The target is a DUF2442 domain-containing protein from Cyanobacteriota, possibly one domain of it: MLYKITKLTIEADHKLRIFYANESNIVVDFNPIIEKGGVLSKLAAPEFFAQVSIGESGRYIQWPEEIEFCADALWFESHPKDNKFQASNEELLTK

The starting binder is a nanobody: EVQVVESGGGLVQPGGSLRLSCAASGFTLSDFGYGVAWYRQAPGNQHERVAIIFYDGETYYPDSVKGRFTISRDNAKNTGYLQMNSLKSEDTAVYYCARKDLGGRRNPKEDYWGQGTQVTVSS

A model of the two together, with the target as the first chain:
Amino acid sequence: MLYKITKLTIEADHKLRIFYANESNIVVDFNPIIEKGGVLSKLAAPEFFAQVSIGESGRYIQWPEEIEFCADALWFESHPKDNKFQASNEELLTK
Amino acid sequence: EVQVVESGGGLVQPGGSLRLSCAASGFTLSDFGYGVAWYRQAPGNQHERVAIIFYDGETYYPDSVKGRFTISRDNAKNTGYLQMNSLKSEDTAVYYCARKDLGGRRNPKEDYWGQGTQVTVSS
Repeated sequence: MLYKITKLTIEADHKLRIFYANESNIVVDFNPIIEKGGVLSKLAAPEFFAQVSIGESGRYIQWPEEIEFCADALWFESHPKDNKFQASNEELLTK
Repeated sequence: EVQVVESGGGLVQPGGSLRLSCAASGFTLSDFGYGVAWYRQAPGNQHERVAIIFYDGETYYPDSVKGRFTISRDNAKNTGYLQMNSLKSEDTAVYYCARKDLGGRRNPKEDYWGQGTQVTVSS
């Protein structure tokens, strides 16, 4: 099943509301991601965070500096039972 | 040991073709929430991403190489590939492969890079 993003709205405190073609939406809190540091810490600046855009065919979201998140990964954070991929031992997007 | 090894570079004439390989060990190159990306860097320039393949198989290219470069992978061999056709002198660079975190499991600070492989396009 391909999840396609159709709309983004920026909410307070580094949250992003993400609308999917299936007429559902989720809210992703990027503060835990910002705390991981490195290039991700650039998301803390409001003017940088506001540069988010929808990638080709709605399959990802992106910021400058190649900060990108796959539409499926964002969806599965909120809907883990829908995820049919096998997880490795690496830390997932959520806490 | 975590390692990425790029290979397949060389000297070619304009219009020629090369196929680059990206062999990874110590981690899974293409896994949920990740992709495989190829970058290039010419002297004095910043990195430019020339191809990415997402874990679901979708591919993306910048206009500078679209239609000439094709990224692929073999998950059983933990290997990525970049087919480069219709090469031009401006494609001369060191080419690097990396795993790209797309919101799956890893901190982006830990994208893995090899030593690169030189591609030189000259008459």

The site spans strands bearing target Y60, E68 and C70, helices bearing K36, L40, A73 and F76, and nearby loops. In CDR1, binder F32 rests against target A73, F76 and F85. In CDR2, Y55 lies on target C70 and F85, while D56 forms a salt bridge with target R59. In CDR3, L102 makes a backbone-to-backbone hydrogen bond with target C70. Framework residues Y39 and R49 engage target E66 and E68, respectively.

Every structure here is modelled, and every statement about binding is a prediction, not a measurement. Numbering is sequential along each chain rather than by an antibody scheme. Each step modifies the reference, the best design so far.

## Step 1: Y55V and R105K

Together, Y55V and R105K are predicted to weaken binding greatly, so the starting design remains the reference. Binder Y55 had touched target C70 and F85, and R105 target E90 and L92. The variant cannot be placed reliably. Valine lacks tyrosine's reach, but either substitution could be responsible.

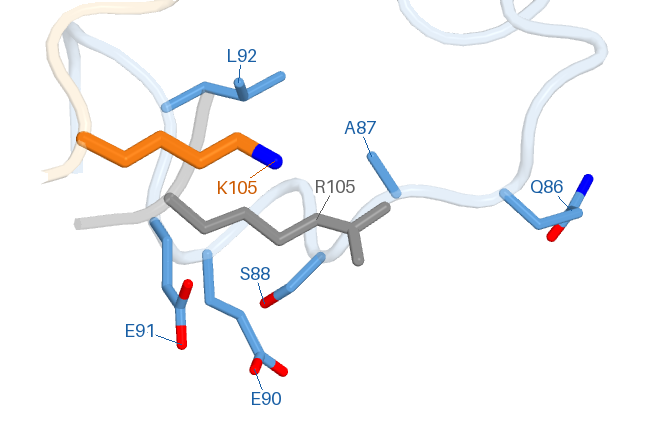
R105K near target E90 and L92, with the old side chain in gray, the new in orange and target residues in blue. The close-ups each come from a single predicted structure, whose polar contacts are dashed; the text follows the consensus of the predictions, so the two can differ.

## Step 2: Y60H and K109Y

With Y60H and K109Y, the modelled interface improves, and both are carried forward. Binder H60 keeps the contacts with target E56, R59 and Y60. Where K109 had no stable partner, Y109 lies against target L40 and hydrogen-bonds to the target's E68 backbone. The binder also shifts, gaining hydrogen bonds from H47 to target E66 and from R49 to target Y60, so the credit cannot be divided.

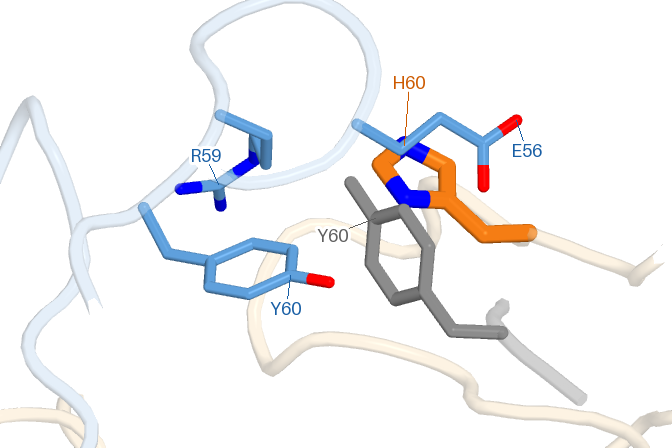
Binder Y60H beside target E56, R59 and Y60.

## Step 3: F32Y and L102I

F32Y with L102I makes the nanobody far less likely to bind, by the model, and the pair is dropped. In the reference, F32 meets target A73, F76 and F85, while L102 meets target E68 and C70. No dependable pose emerges to show which change does the damage.

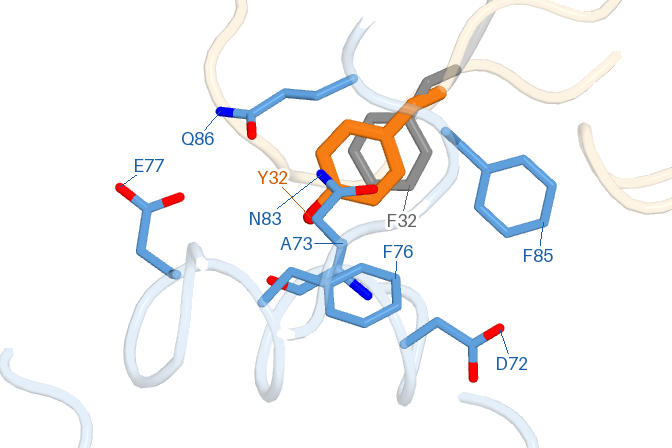
F32Y with target A73, F76 and F85.

## Step 4: L102W and Y109W

After L102W and Y109W, the modelled interface deteriorates sharply, and neither is kept. W102 touches target Y60 and C70 but loses the backbone bond to C70, and W109 holds none of tyrosine's contacts. Binder F54 and Y55 also leave target C70 as the pose shifts, suggesting that the added bulk fits poorly.

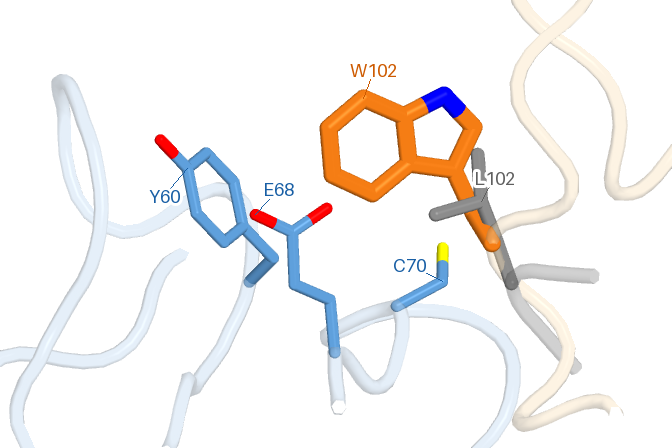
L102W beside target Y60, E68 and C70.

## Step 5: H60E and R106D

H60E and R106D leave predicted binding about the same, so the reference stands. Binder E60 hydrogen-bonds to target Y60 but brings its negative charge near target E56, effects that may cancel. Binder position 106 bonds to target K36 through its backbone with either side chain.

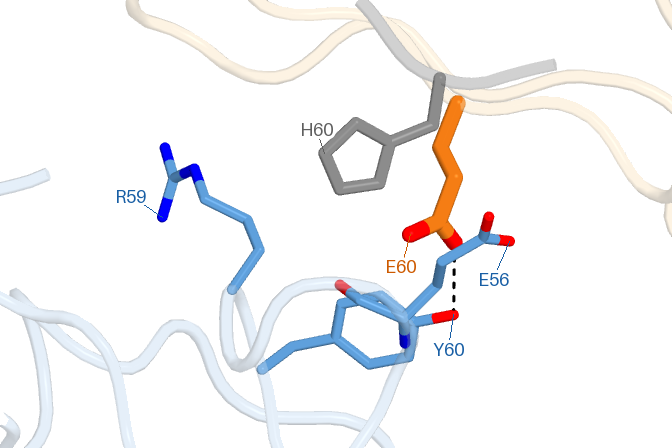
H60E among target E56, R59 and Y60.

## Step 6: R105E

R105E makes little difference to predicted binding and is not retained. The backbone hydrogen bond from R105 to target K36 disappears, and the glutamate sits near the similarly charged target E77. Both changes look unfavorable, so the contacts do not explain this tolerance.

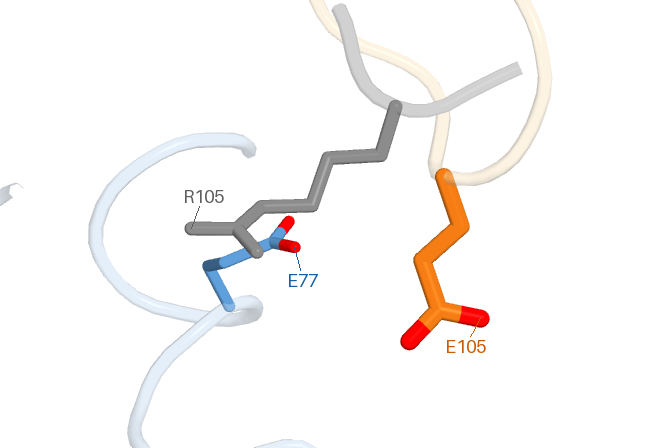
R105E near target E77, with the old binder laid onto the new pose.

## Step 7: G103W and D111H

The pair G103W and D111H is predicted to weaken binding severely and is set aside. G103 had only grazed target F69 and A73, as D111 had target E66. The variant has no trustworthy pose. Tryptophan may not fit where glycine did, though its effect is not isolated.

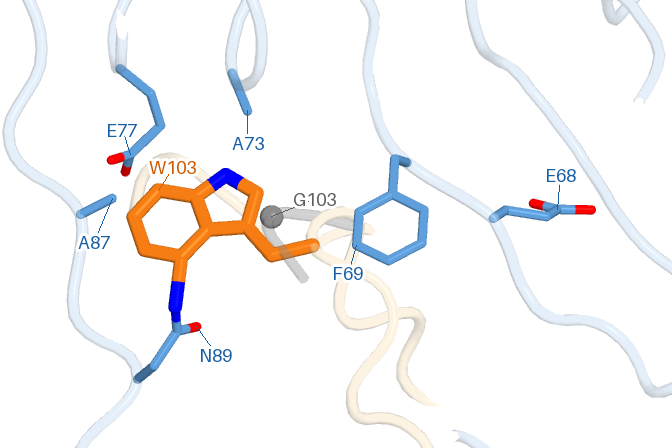
G103W near target E68, F69 and A73.

## Step 8: Y55R and H60N

With Y55R and H60N, the model finds binding much less likely, and the reference is unchanged. Y55 had rested on target C70 and D72, hydrogen-bonding to the latter, while H60 lay against target E56, R59 and Y60. Both rings are removed at once, and the resulting placement is too uncertain to interpret.

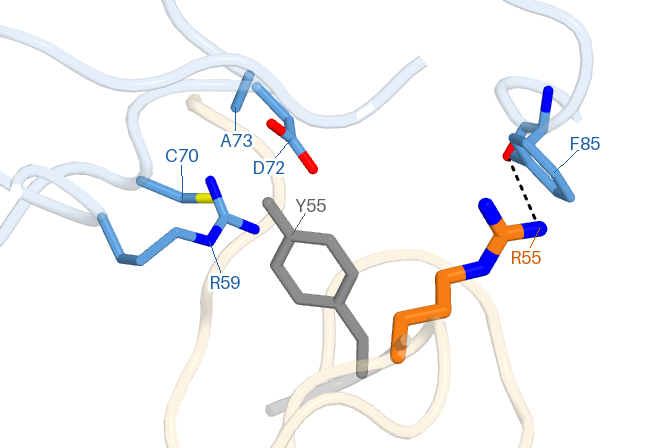
Y55R with target R59, C70 and D72.

## Step 9: R105F

R105F is predicted to strengthen binding and joins the reference. The backbone bond to target K36 survives, and the ring adds contacts with target V28, F30, I33, F69, L74 and E77. Covering this largely hydrophobic patch, which suits a charged arginine poorly, probably accounts for the gain.

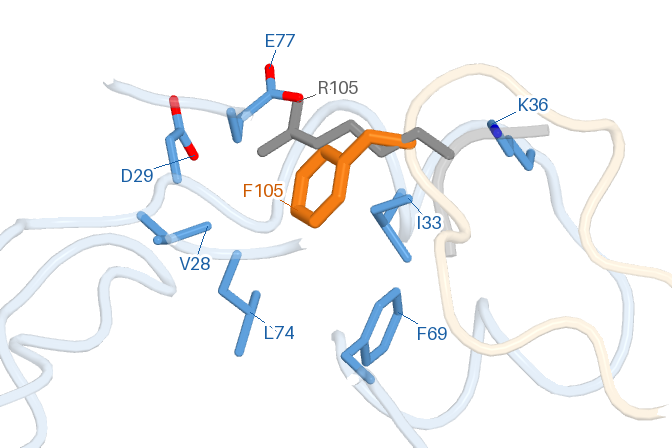
R105F beside target V28, I33, F69 and L74.

## Step 10: Y55S and E58K

Under Y55S and E58K, the modelled interface deteriorates greatly, and both are discarded. No reliable pose is found. Serine is probably too short to replace Y55 against target C70 and D72, and lysine reverses the charge that let E58 form a salt bridge with target R59. Either could be costly.

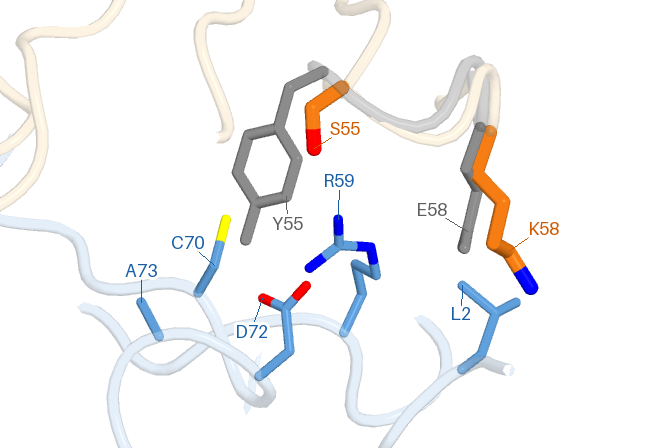
Y55S and E58K near target R59, C70 and D72, with the variant laid onto the earlier design's pose.

## Step 11: F105T

F105T leaves predicted binding essentially level, and F105 stays. Threonine still touches target F30, I33 and E77, and bonds to E77 through both side chain and backbone, while the bonds from binder 104 and 105 to target K36 are lost. The new polar contacts may offset the smaller hydrophobic surface.

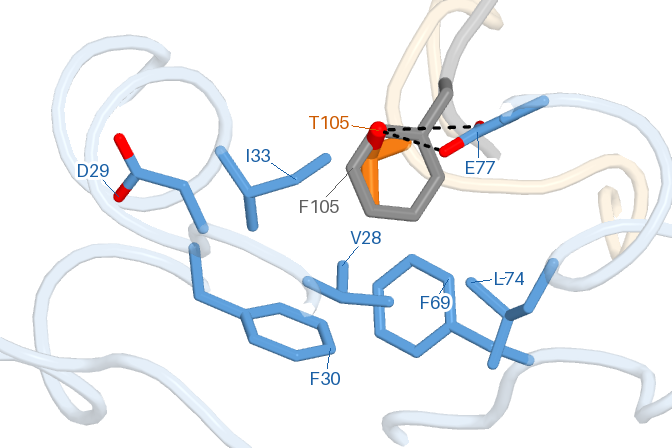
F105T with target F30, I33 and E77.

## Step 12: Y55M

Y55M is predicted to weaken binding drastically, so Y55 remains. Its packing against target C70 and D72 and its hydrogen bond to D72 give way to an uncertain pose. This single substitution isolates position 55: a flexible hydrophobic chain apparently cannot replace the ring and its hydroxyl.

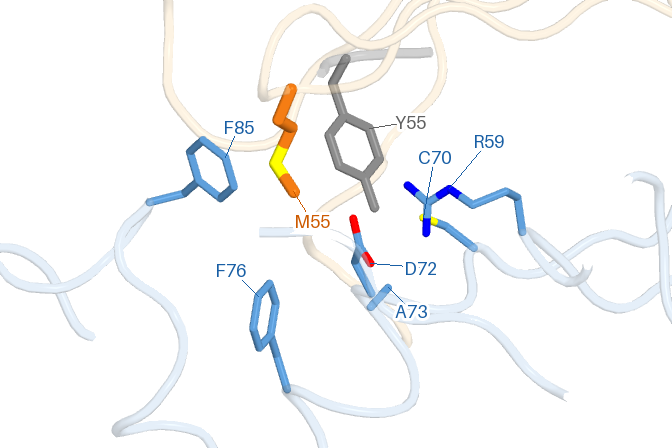
Y55M near target C70, D72 and F85.

## Step 13: F32L and Y55T

Combining F32L and Y55T makes binding far less likely, by the model, and neither is adopted. The original rings covered target A73, F76 and F85, and target C70 and D72, respectively. The variant finds no convincing placement. Losing Y55 may be enough, so leucine at 32 cannot be judged separately.

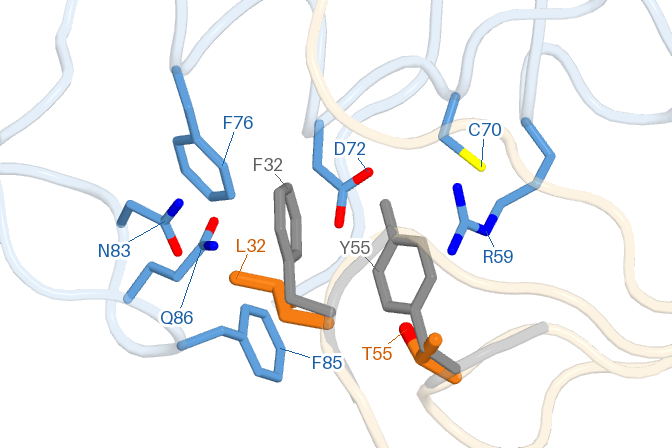
F32L and Y55T near target C70, D72, F76 and F85, with the variant laid onto the earlier design's pose.

## Step 14: F32Y

With F32Y alone, the modelled interface improves, giving a new reference. Y32 touches the same target A73, F76 and F85, and binder D56 moves near the like charge of target D72, so the contacts do not explain the gain. The result points to L102I as the likelier problem in step 3, although that background lacked F105.

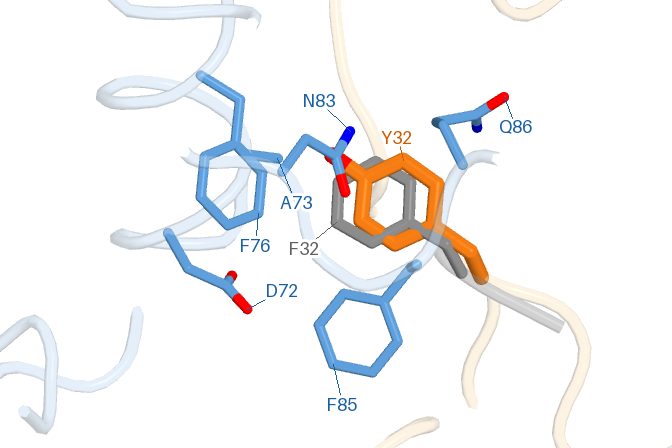
F32Y beside target A73, F76 and F85.

## Step 15: Y55V and F105M

Y55V plus F105M is predicted to weaken binding heavily, and the reference holds. Y55 had contacted target C70, D72 and F85, and F105 the patch around target F30 and I33. With no credible pose, methionine's role is unclear, but the outcome matches every other variant lacking Y55.

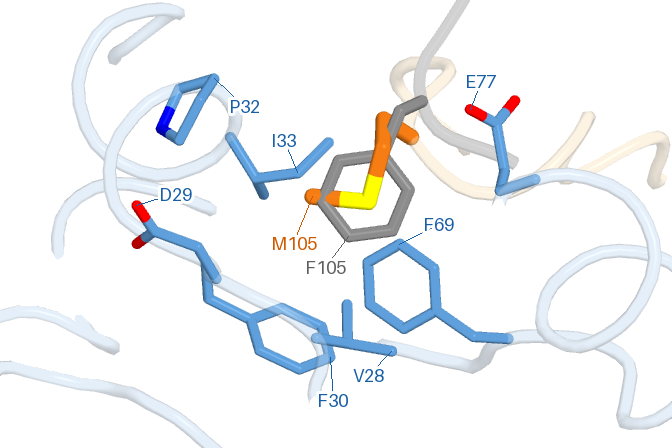
F105M near target V28, F30, I33 and E77.

## Step 16: H60Y

With H60Y, the modelled interface deteriorates markedly, so histidine is retained. The tyrosine touches target E56 and R59 but not target Y60. Binder K100 gains a salt bridge to target E68, yet E58 stops packing against target R59, and Y109 loses its contact with target I67 and its bond to the E68 backbone. The larger ring seems to unsettle contacts well beyond its own.

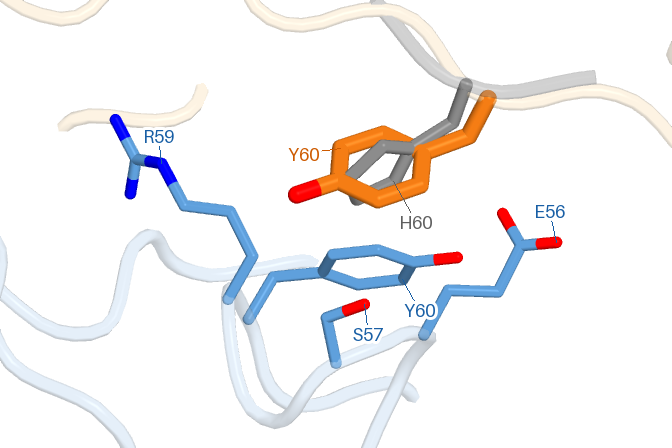
H60Y beside target E56, R59 and Y60.

## The resulting design and what the predictions favor

The best design carries F32Y, Y60H, R105F and K109Y, and by the model is far more likely to bind than the start: EVQVVESGGGLVQPGGSLRLSCAASGFTLSDYGYGVAWYRQAPGNQHERVAIIFYDGETHYPDSVKGRFTISRDNAKNTGYLQMNSLKSEDTAVYYCARKDLGGFRNPYEDYWGQGTQVTVSS

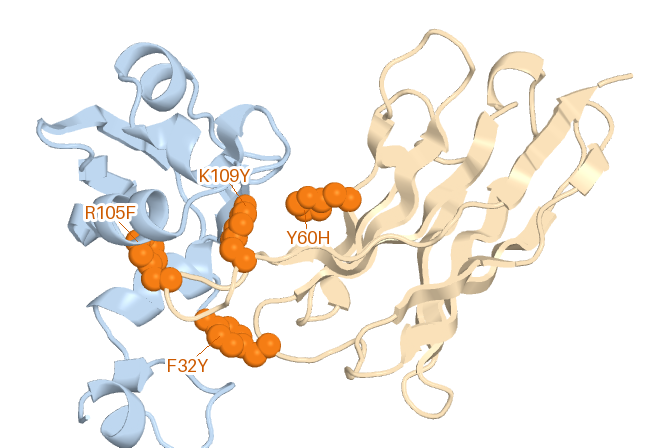
The whole final complex, with the target in pale blue, the binder in pale orange and side chains that differ from the start as orange spheres.

The predictions favor tyrosine at binder position 32, against target A73, F76 and F85, and at 55, against target C70, D72 and F85. Position 105 favors an uncharged side chain that reaches target F30 and I33, with phenylalanine and threonine performing similarly. Position 60 prefers histidine to tyrosine in the final setting, and glutamate is tolerated alongside R106D.

The favored interface also keeps binder L102 bonded to the backbone of target C70, and binder Y109 against target L40, I67 and F69. Salt bridges link binder D56 and E58 to target R59, and binder R49 to target E68, while binder Y39 and H47 hydrogen-bond to target E66.

The model argues most clearly against replacing Y55 or restoring tyrosine at 60. Changing L102, placing tryptophan at 103 or 109, and reversing the charge at 58 also look risky, though that evidence comes only from paired substitutions.